Interviewer: What is the target, and where does the binder sit?

Designer: It is bacterial ribonuclease Y, an enzyme of RNA turnover. An 88-residue helical minibinder is modelled against a largely hydrophobic patch and the polar loops beside it. Structures and outcomes alike are computed, with no affinity measurements behind them.

Interviewer: The target sequence is: MSAQTEAILQKVKELAVLPQVVHQVLELTNNPNANARDLERVISIDQGMSARVLNTVNSAYYGLPRKIASIKDAVVLLGFKTIRNLAMTASMFDLFVGKTDRQNLRRGKWWRHAIDTGLCARLIASQVDGVSPDEAYTAGLLHDIGKPLLDRYGGAPYEQVEEWVHQGISELEAEREVFGCDHTEVGREVGLHWGFPEKLVEAIGEHHAEEQGAWQDARLVAVVILANRLAHILRQSNVPDDWWFYLPGWLLETLHLTPQQLHSLYLGCEAEIHSSPIATLGR

The starting binder is: MSKEIVKRFVRNRANELEFKVEFFSLLRKDFEKKGEETGDEEKAMEEFAEIAQKFWDANAEDRKDYLVEIFEEYEALQEDVKEFLEEQ

Modelled complex:
């Protein structure tokens, strides 16, 4: 690691403070004994988060028989895991966009991609042995956290990265030219600093891997890699039915997914991305 | 966009799923046209399959070089890829 890279990573770690509500929601995700009262307590830490979650719950998507006014009622009607995931998403919004710059188009696109990748990762994980869908959702949601951190604290406008990319330079290489490190390095180092579990840090740091690595949780990494690629390809028109054929062989071997499952995942992810109200959280 | 910039994109996106899907869809379309023009559609598609198979068998770094070689060999593909990248 170069001296320039060490300096910028240290600067970002010092400036990027994890809000307490994000930390508490992450702890709930890892607590199998957490209940509706725990969730309501955590949500109340951030003024207005309860309203954001309830507004989403009351959307037409969930089809509730009446509008509800409490997190407790939301849990009774939709289930603890559903409401926890909405709270998770709401708590992460400020990490991507920030409370004072909600109209930033670049950060909004990063947020939408984070949501899309999280939704895809959760669905993929439901088909993959040994990968928790909730952990996969979190890993997918956070995989690009290094981008808004570089934009906010990296010492140069992220627009300079885009200028290099317009000349055909890869995003990772462009980030290294502008900042001295790429977003996967930032995400890894900040995740370690914030005390994220090693498997989450690994998924964040390795989501651009083109070759299998020696990972603590190779299946979680592979889920996030596939989710990220699905989120990108779902934006294209005319995607062939055998799109999965173009995936690296090691990725398919790690995930143990059949072509039938991959086709079903494509359709399911497409439906989730287009219909889920979760992408409106924090607007 | 200059041809040199397009080649940079081809090299640097050679391992991205969405780019691979589009690149080989464009290439396949060109081979389908070749088969129609020559009257030997089976031979044209066999040539396409051999190119695709060689690409899939390569490691990630060799794929970058190979995709650039394919891009340089087929002039119709060059314009199609340029148009795709400019629409992004």
């Amino acid at each position: 690691m170069s001296a320039q890279t060490e300096a910028i990573l240290q600067k970002v770690k010092e400036l990027a403070v994890l809000p307490q509500v994000v930390h508490q929601v992450l702890e709930l995700t890892n607590n199998p004994n957490a209940n509706a009262r725990d969730l309501e307590r955590v949500i109340s830490i951030d003024q207005g988060m309860s309203a954001r979650v309830l507004n989403t719950v009351n959307s037409a998507y969930y089809g509730l028989p009446r509008k509800i006014a409490s997190i407790k009622d939301a849990v009774v009607l939709l289930g603890f895991k559903t409401i926890r995931n909405l709270a998770m998403t709401a708590s992460m919004f400020d990490l991507f966009v920030g409370k004072t710059d909600r109209q930033n188009l670049r950060r909004g696109k990063w947020w939408r991609h984070a949501i899309d990748t999280g939704l895809c990762a959760r669905l993929i994980a439901s088909q993959v042995d040994g990968v928790s869908p909730d952990e996969a959702y979190t890993a997918g949601l956070l995989h690009d956290i290094g981008k808004p951190l570089l934009d906010r604290y990296g010492g140069a406008p992220y627009e300079q990265v885009e200028e290099w990319v317009h000349q055909g330079i890869s995003e990772l290489e462009a980030e290294r030219e502008v900042f001295g490190c790429d977003h996967t390095e930032v995400g890894r180092e900040v995740g370690l600093h914030w005390g994220f579990p090693e498997k989450l840090v690994e998924a964040i740091g390795e989501h651009h891997a083109e070759e299998q690595g020696a990972w603590q949780d190779a299946r979680l990494v592979a889920v996030v890699i596939l989710a990220n690629r699905l989120a990108h390809i779902l934006r294209q028109s005319n995607v062939p039915d055998d799109w999965w054929f173009y995936l690296p062989g090691w990725l398919l071997e790690t995930l143990h997914l059949t072509p039938q499952q991959l086709h079903s995942l494509y359709l399911g992810c497409e439906a989730e991305i287009h219909s889920s109200p979760i992408a409106t959280l924090g607007r | 966009m200059s041809k040199e910039i397009v080649k940079r994109f081809v090299r640097n996106r050679a391992n991205e799923l969405e780019f691979k899907v589009e690149f080989f869809s464009l290439l396949r379309k060109d081979f389908e046209k070749k088969g129609e023009e020559t009257g030997d559609e089976e031979k044209a598609m066999e040539e396409f399959a051999e190119i695709a198979q060689k690409f899939w068998d390569a490691n990630a770094e060799d794929r970058k070089d190979y995709l650039v070689e394919i891009f340089e060999e087929y002039e119709a593909l060059q314009e199609d890829v340029k148009e795709f990248l400019e629409e992004q």

Each mutant builds on the best design so far, the template. What happens with the binder substitutions A52R and F84Y?

Designer: A52 has no lasting contact, and F84 only grazes target Q236. The mutant ranks higher and becomes the template. R52 forms a salt bridge with target D242, lies against F245 and Y246, and hydrogen-bonds to Y246, while Y84 hydrogen-bonds to Q236. Either substitution could explain the gain.

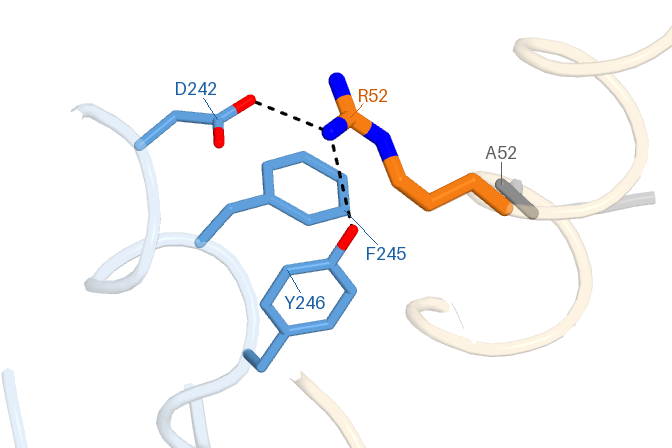
A52R beside target D242, F245 and Y246, with the old side chain gray, the new one orange and target residues blue. Dashes in these pictures mark polar contacts in a single prediction; a bond that most other predictions lack is treated as absent in the text.

Interviewer: What about F9W with L17Y?

Designer: F9 rests on target H166 and G168; L17 nestles among target R229, I233, W243, Y246 and L247. Predicted affinity is about level, so the template stays. W9 adds target V165 and a hydrogen bond to the H166 backbone, and Y17 bonds to the W243 backbone. Contacts elsewhere come and go, so gains and losses may cancel.

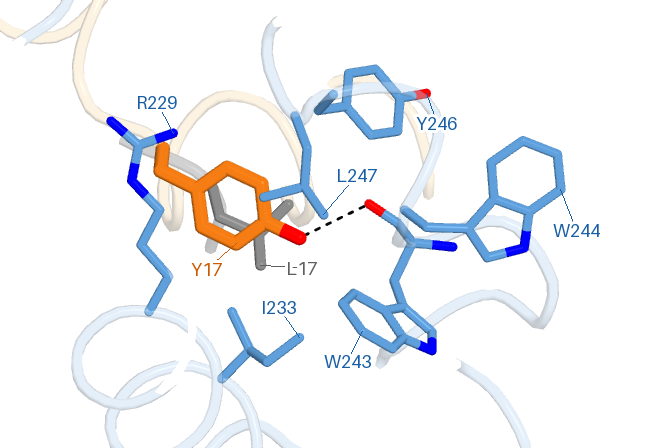
L17Y among target R229, I233, W243, Y246 and L247.

Interviewer: And L17Y paired with R52K?

Designer: L17 occupies that same pocket, and R52 engages target D242, F245 and Y246. This mutant ranks far lower. K52 keeps the salt bridge but loses Y246, the binder shifts, and its first helix sheds contacts. Since Y17 is tolerated alongside W9, the lysine or this particular pairing may be responsible.

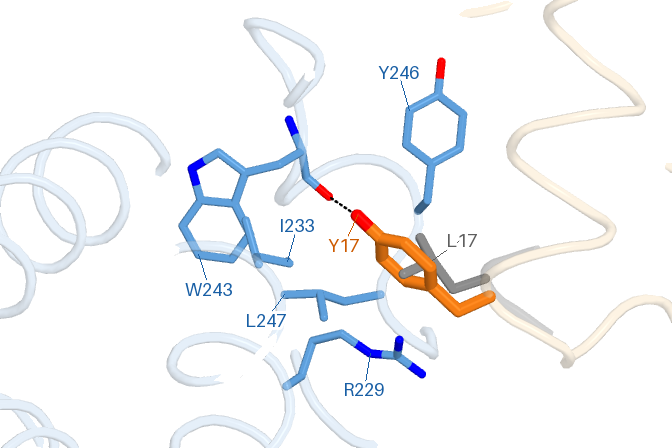
L17Y near target I233, W243 and Y246, with the old binder overlaid on the new pose.

Interviewer: How do I5T and E22Q fare?

Designer: I5, in the first helix, leans on target Q167, and E22 brushes target Q236. Predicted affinity falls sharply. Neither new residue holds a contact, the pose moves, and binder R52 loses its hydrogen bond to target Y246. The smaller, more polar threonine may release the first helix, though its effect is not isolated.

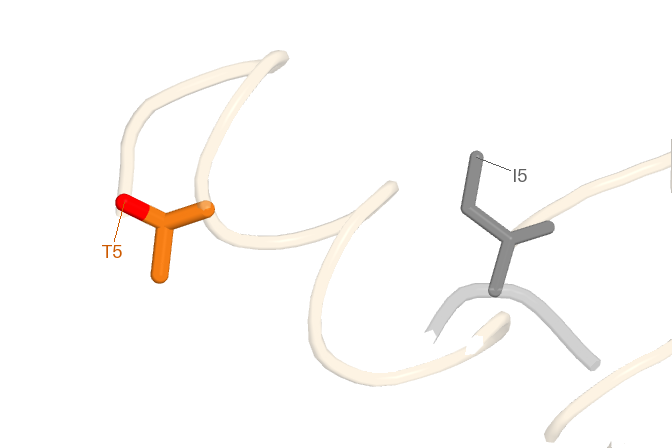
I5T with the old binder overlaid on the new pose and no target residue near enough to draw.

Interviewer: What do R8K and F9K do?

Designer: R8 hydrogen-bonds to the backbone of target Q167 and touches G168 and I169; F9 covers H166 and G168. The ranking hardly moves, and the template stands. K8 keeps only G168, while K9 retains both partners. Lysine's long carbon chain can apparently substitute for the ring here.

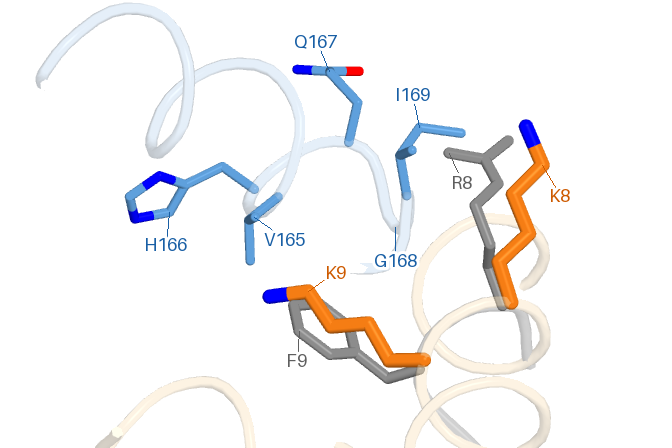
R8K and F9K beside target H166, Q167, G168 and I169.

Interviewer: Suppose the substitutions are L17D and S25M?

Designer: L17 fills the pocket around target I233 and W243, while S25 just reaches target P240. The calculation strongly disfavors the pair. No reliable pose emerges, so new contacts cannot be read. Burying a carboxylate among hydrophobic side chains is a likely cost, although M25 may contribute.

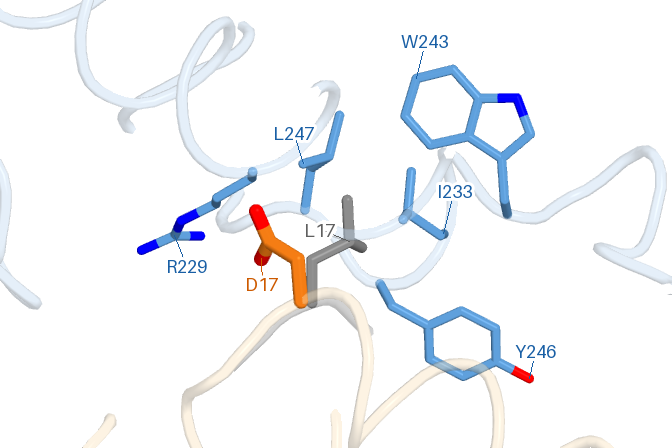
L17D overlaid on the earlier pose, among target R229, I233, W243, Y246 and L247.

Interviewer: And E18Y with K64A?

Designer: E18 lies against target H232, and K64 skims target E210. The result is a poorer predicted binder. Y18 touches both H232 and I233, while A64 has no steady partner. Losing a positive charge near E210 might matter, but the contacts do not clearly explain the drop.

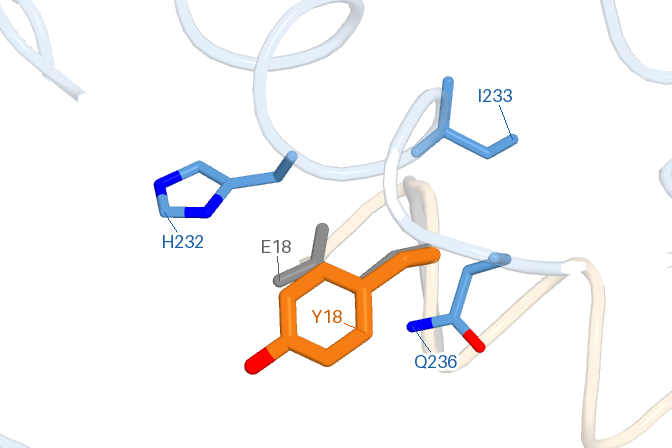
E18Y beside target H232, I233 and Q236.

Interviewer: What comes of N15L and R52K?

Designer: N15, in a binder loop, hydrogen-bonds to target E210; R52 pairs with target D242 and contacts F245 and Y246. Predicted affinity falls. Both replacements keep their neighbors, and the salt bridge survives, but the hydrogen bonds to E210 and Y246 disappear. Either loss could account for the decline.

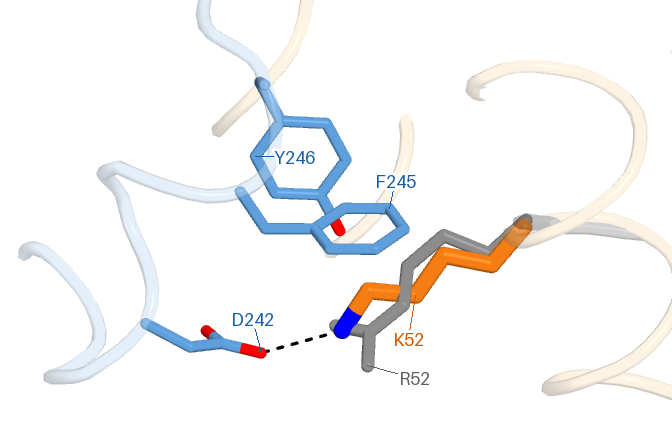
R52K beside target D242, F245 and Y246.

Interviewer: How about F24I and A60T?

Designer: F24 sits against target Y246. A60 touches target E210, and its backbone hydrogen-bonds to E211. The mutant ranks far below the template and cannot be placed with confidence. Isoleucine may fail to reproduce the ring's packing, or threonine may crowd a close backbone approach.

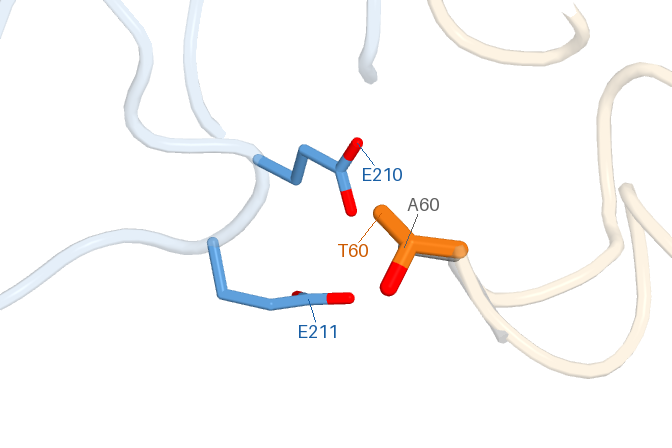
A60T overlaid on the earlier pose, near target E210 and E211.

Interviewer: What happens with R52A and W56N?

Designer: Both lie in the third helix, where R52 holds target D242, F245 and Y246, and W56 touches F245. Predicted affinity rises greatly, making this the template. A52 keeps only F245, while N56 hydrogen-bonds to the F245 backbone and contacts both aromatic residues. A compact polar side chain may fit this edge well enough to outweigh the lost salt bridge, but the two effects are not separated.

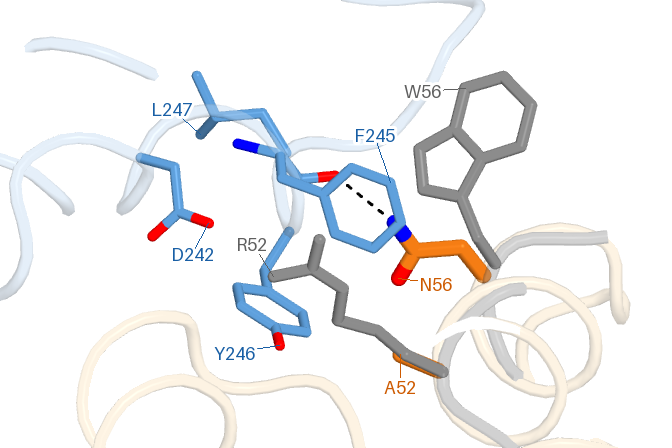
R52A and W56N beside target D242, F245, Y246 and L247.

Interviewer: And F9A with N12D?

Designer: F9 contacts target H166 and G168, and N12 hydrogen-bonds to the G168 backbone. This pair is disfavored by the calculation. A9 loses H166, D12 bonds to target S170 instead, and binder R8 lets go of Q167 and G168. The new bonds apparently do not repay the first helix's losses.

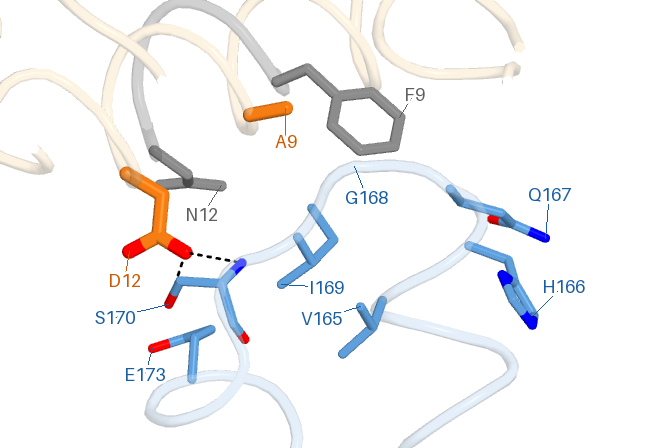
F9A and N12D near target H166, Q167, G168 and S170.

Interviewer: What about E18P and K20V?

Designer: Both sit early in the second helix. E18 touches target H232, I233 and Q236, with a backbone hydrogen bond to Q236. K20 bonds to the backbone of target Y246 but lies near positively charged R229. The mutant is a better predicted binder and becomes the template. P18 keeps all three neighbors without the bond, V20 rests on Y246, and binder F55 and R63 now reach Y246 too. Valine may relieve charge repulsion, and proline may steady the start of the helix.

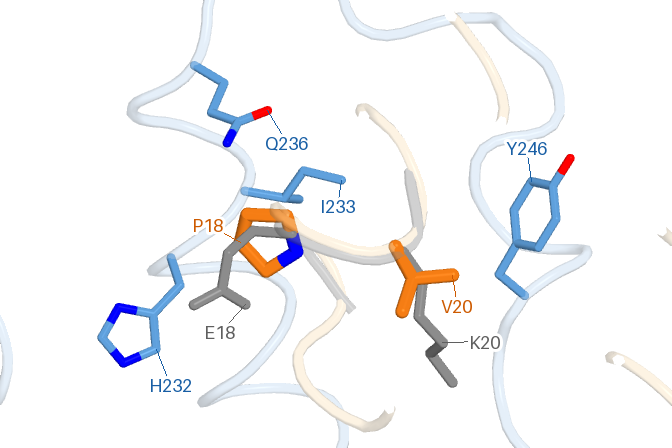
E18P and K20V beside target H232, I233, Q236 and Y246.

Interviewer: How do L17K and F48W compare?

Designer: L17 still sits in its pocket, and F48 has only a glancing contact with target Y246. Predicted affinity falls steeply, with no dependable pose. Lysine would put a charge into hydrophobic surroundings beside target R229, a plausible penalty, though the bulkier W48 could also interfere.

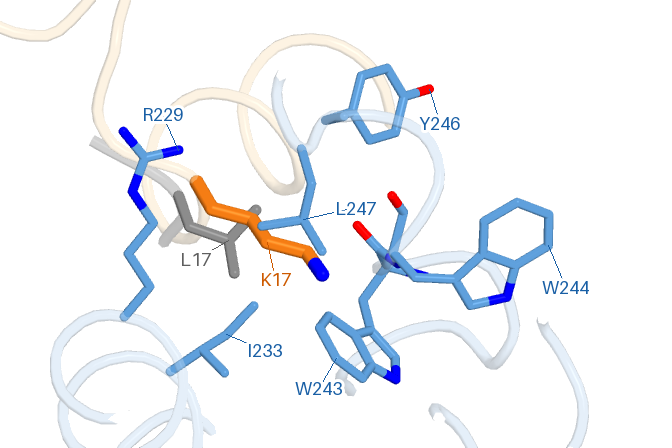
L17K overlaid on the earlier pose, among target R229, I233, W243 and Y246.

Interviewer: And R28K with Q53R?

Designer: R28 forms a salt bridge with target D242, and Q53 grazes target F245. The mutant ranks about the same, leaving the template in place. K28 loses the bridge, R53 remains marginal, and binder N56 loses its bond to the F245 backbone. Neither interaction seems indispensable here.

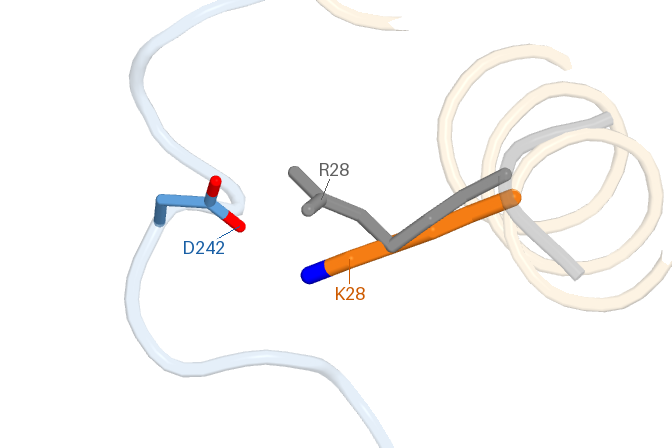
R28K near target D242.

Interviewer: Which design ranks highest overall?

Designer: The one carrying E18P, K20V, W56N and F84Y, with position 52 back at alanine. It ranks far above the start, and its interface is confidently predicted.

Its sequence is: MSKEIVKRFVRNRANELPFVVEFFSLLRKDFEKKGEETGDEEKAMEEFAEIAQKFNDANAEDRKDYLVEIFEEYEALQEDVKEYLEEQ

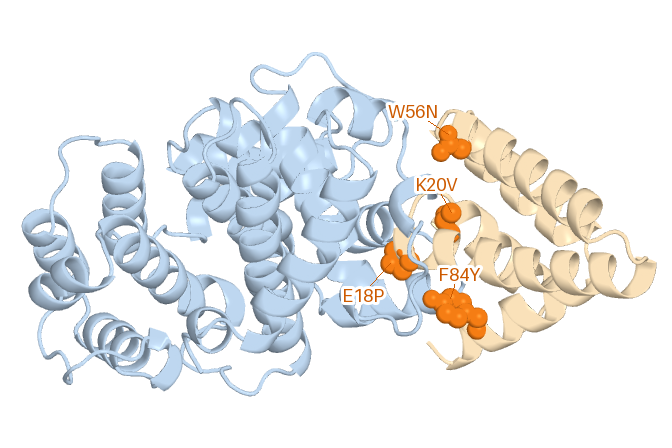
The final complex, with the target pale blue, the binder pale orange and side chains that differ from the start as orange spheres.

Interviewer: So what does this target want from a binder?

Designer: The predictions favor a hydrophobic center: binder L17 in the pocket by target I233 and W243, V21 alongside it, and V20, F24 and F55 around target Y246. They favor proline at 18 together with valine at 20, and small A52 together with polar N56 beside target F245.

Around that center, binder I5, N12 and a sizeable side chain at 9 hold the target stretch from H166 to S170. Binder N15, A60 and K64 meet target E210, and Y84 bonds to target Q236.

Because the substitutions come in pairs, rules for single positions are inferences. Still, the predictions argue against a charge at 17, threonine at 5 or 60, and losing the ring at 24. Salt bridges to target D242 appear optional, and an added contact does not by itself mean higher predicted affinity.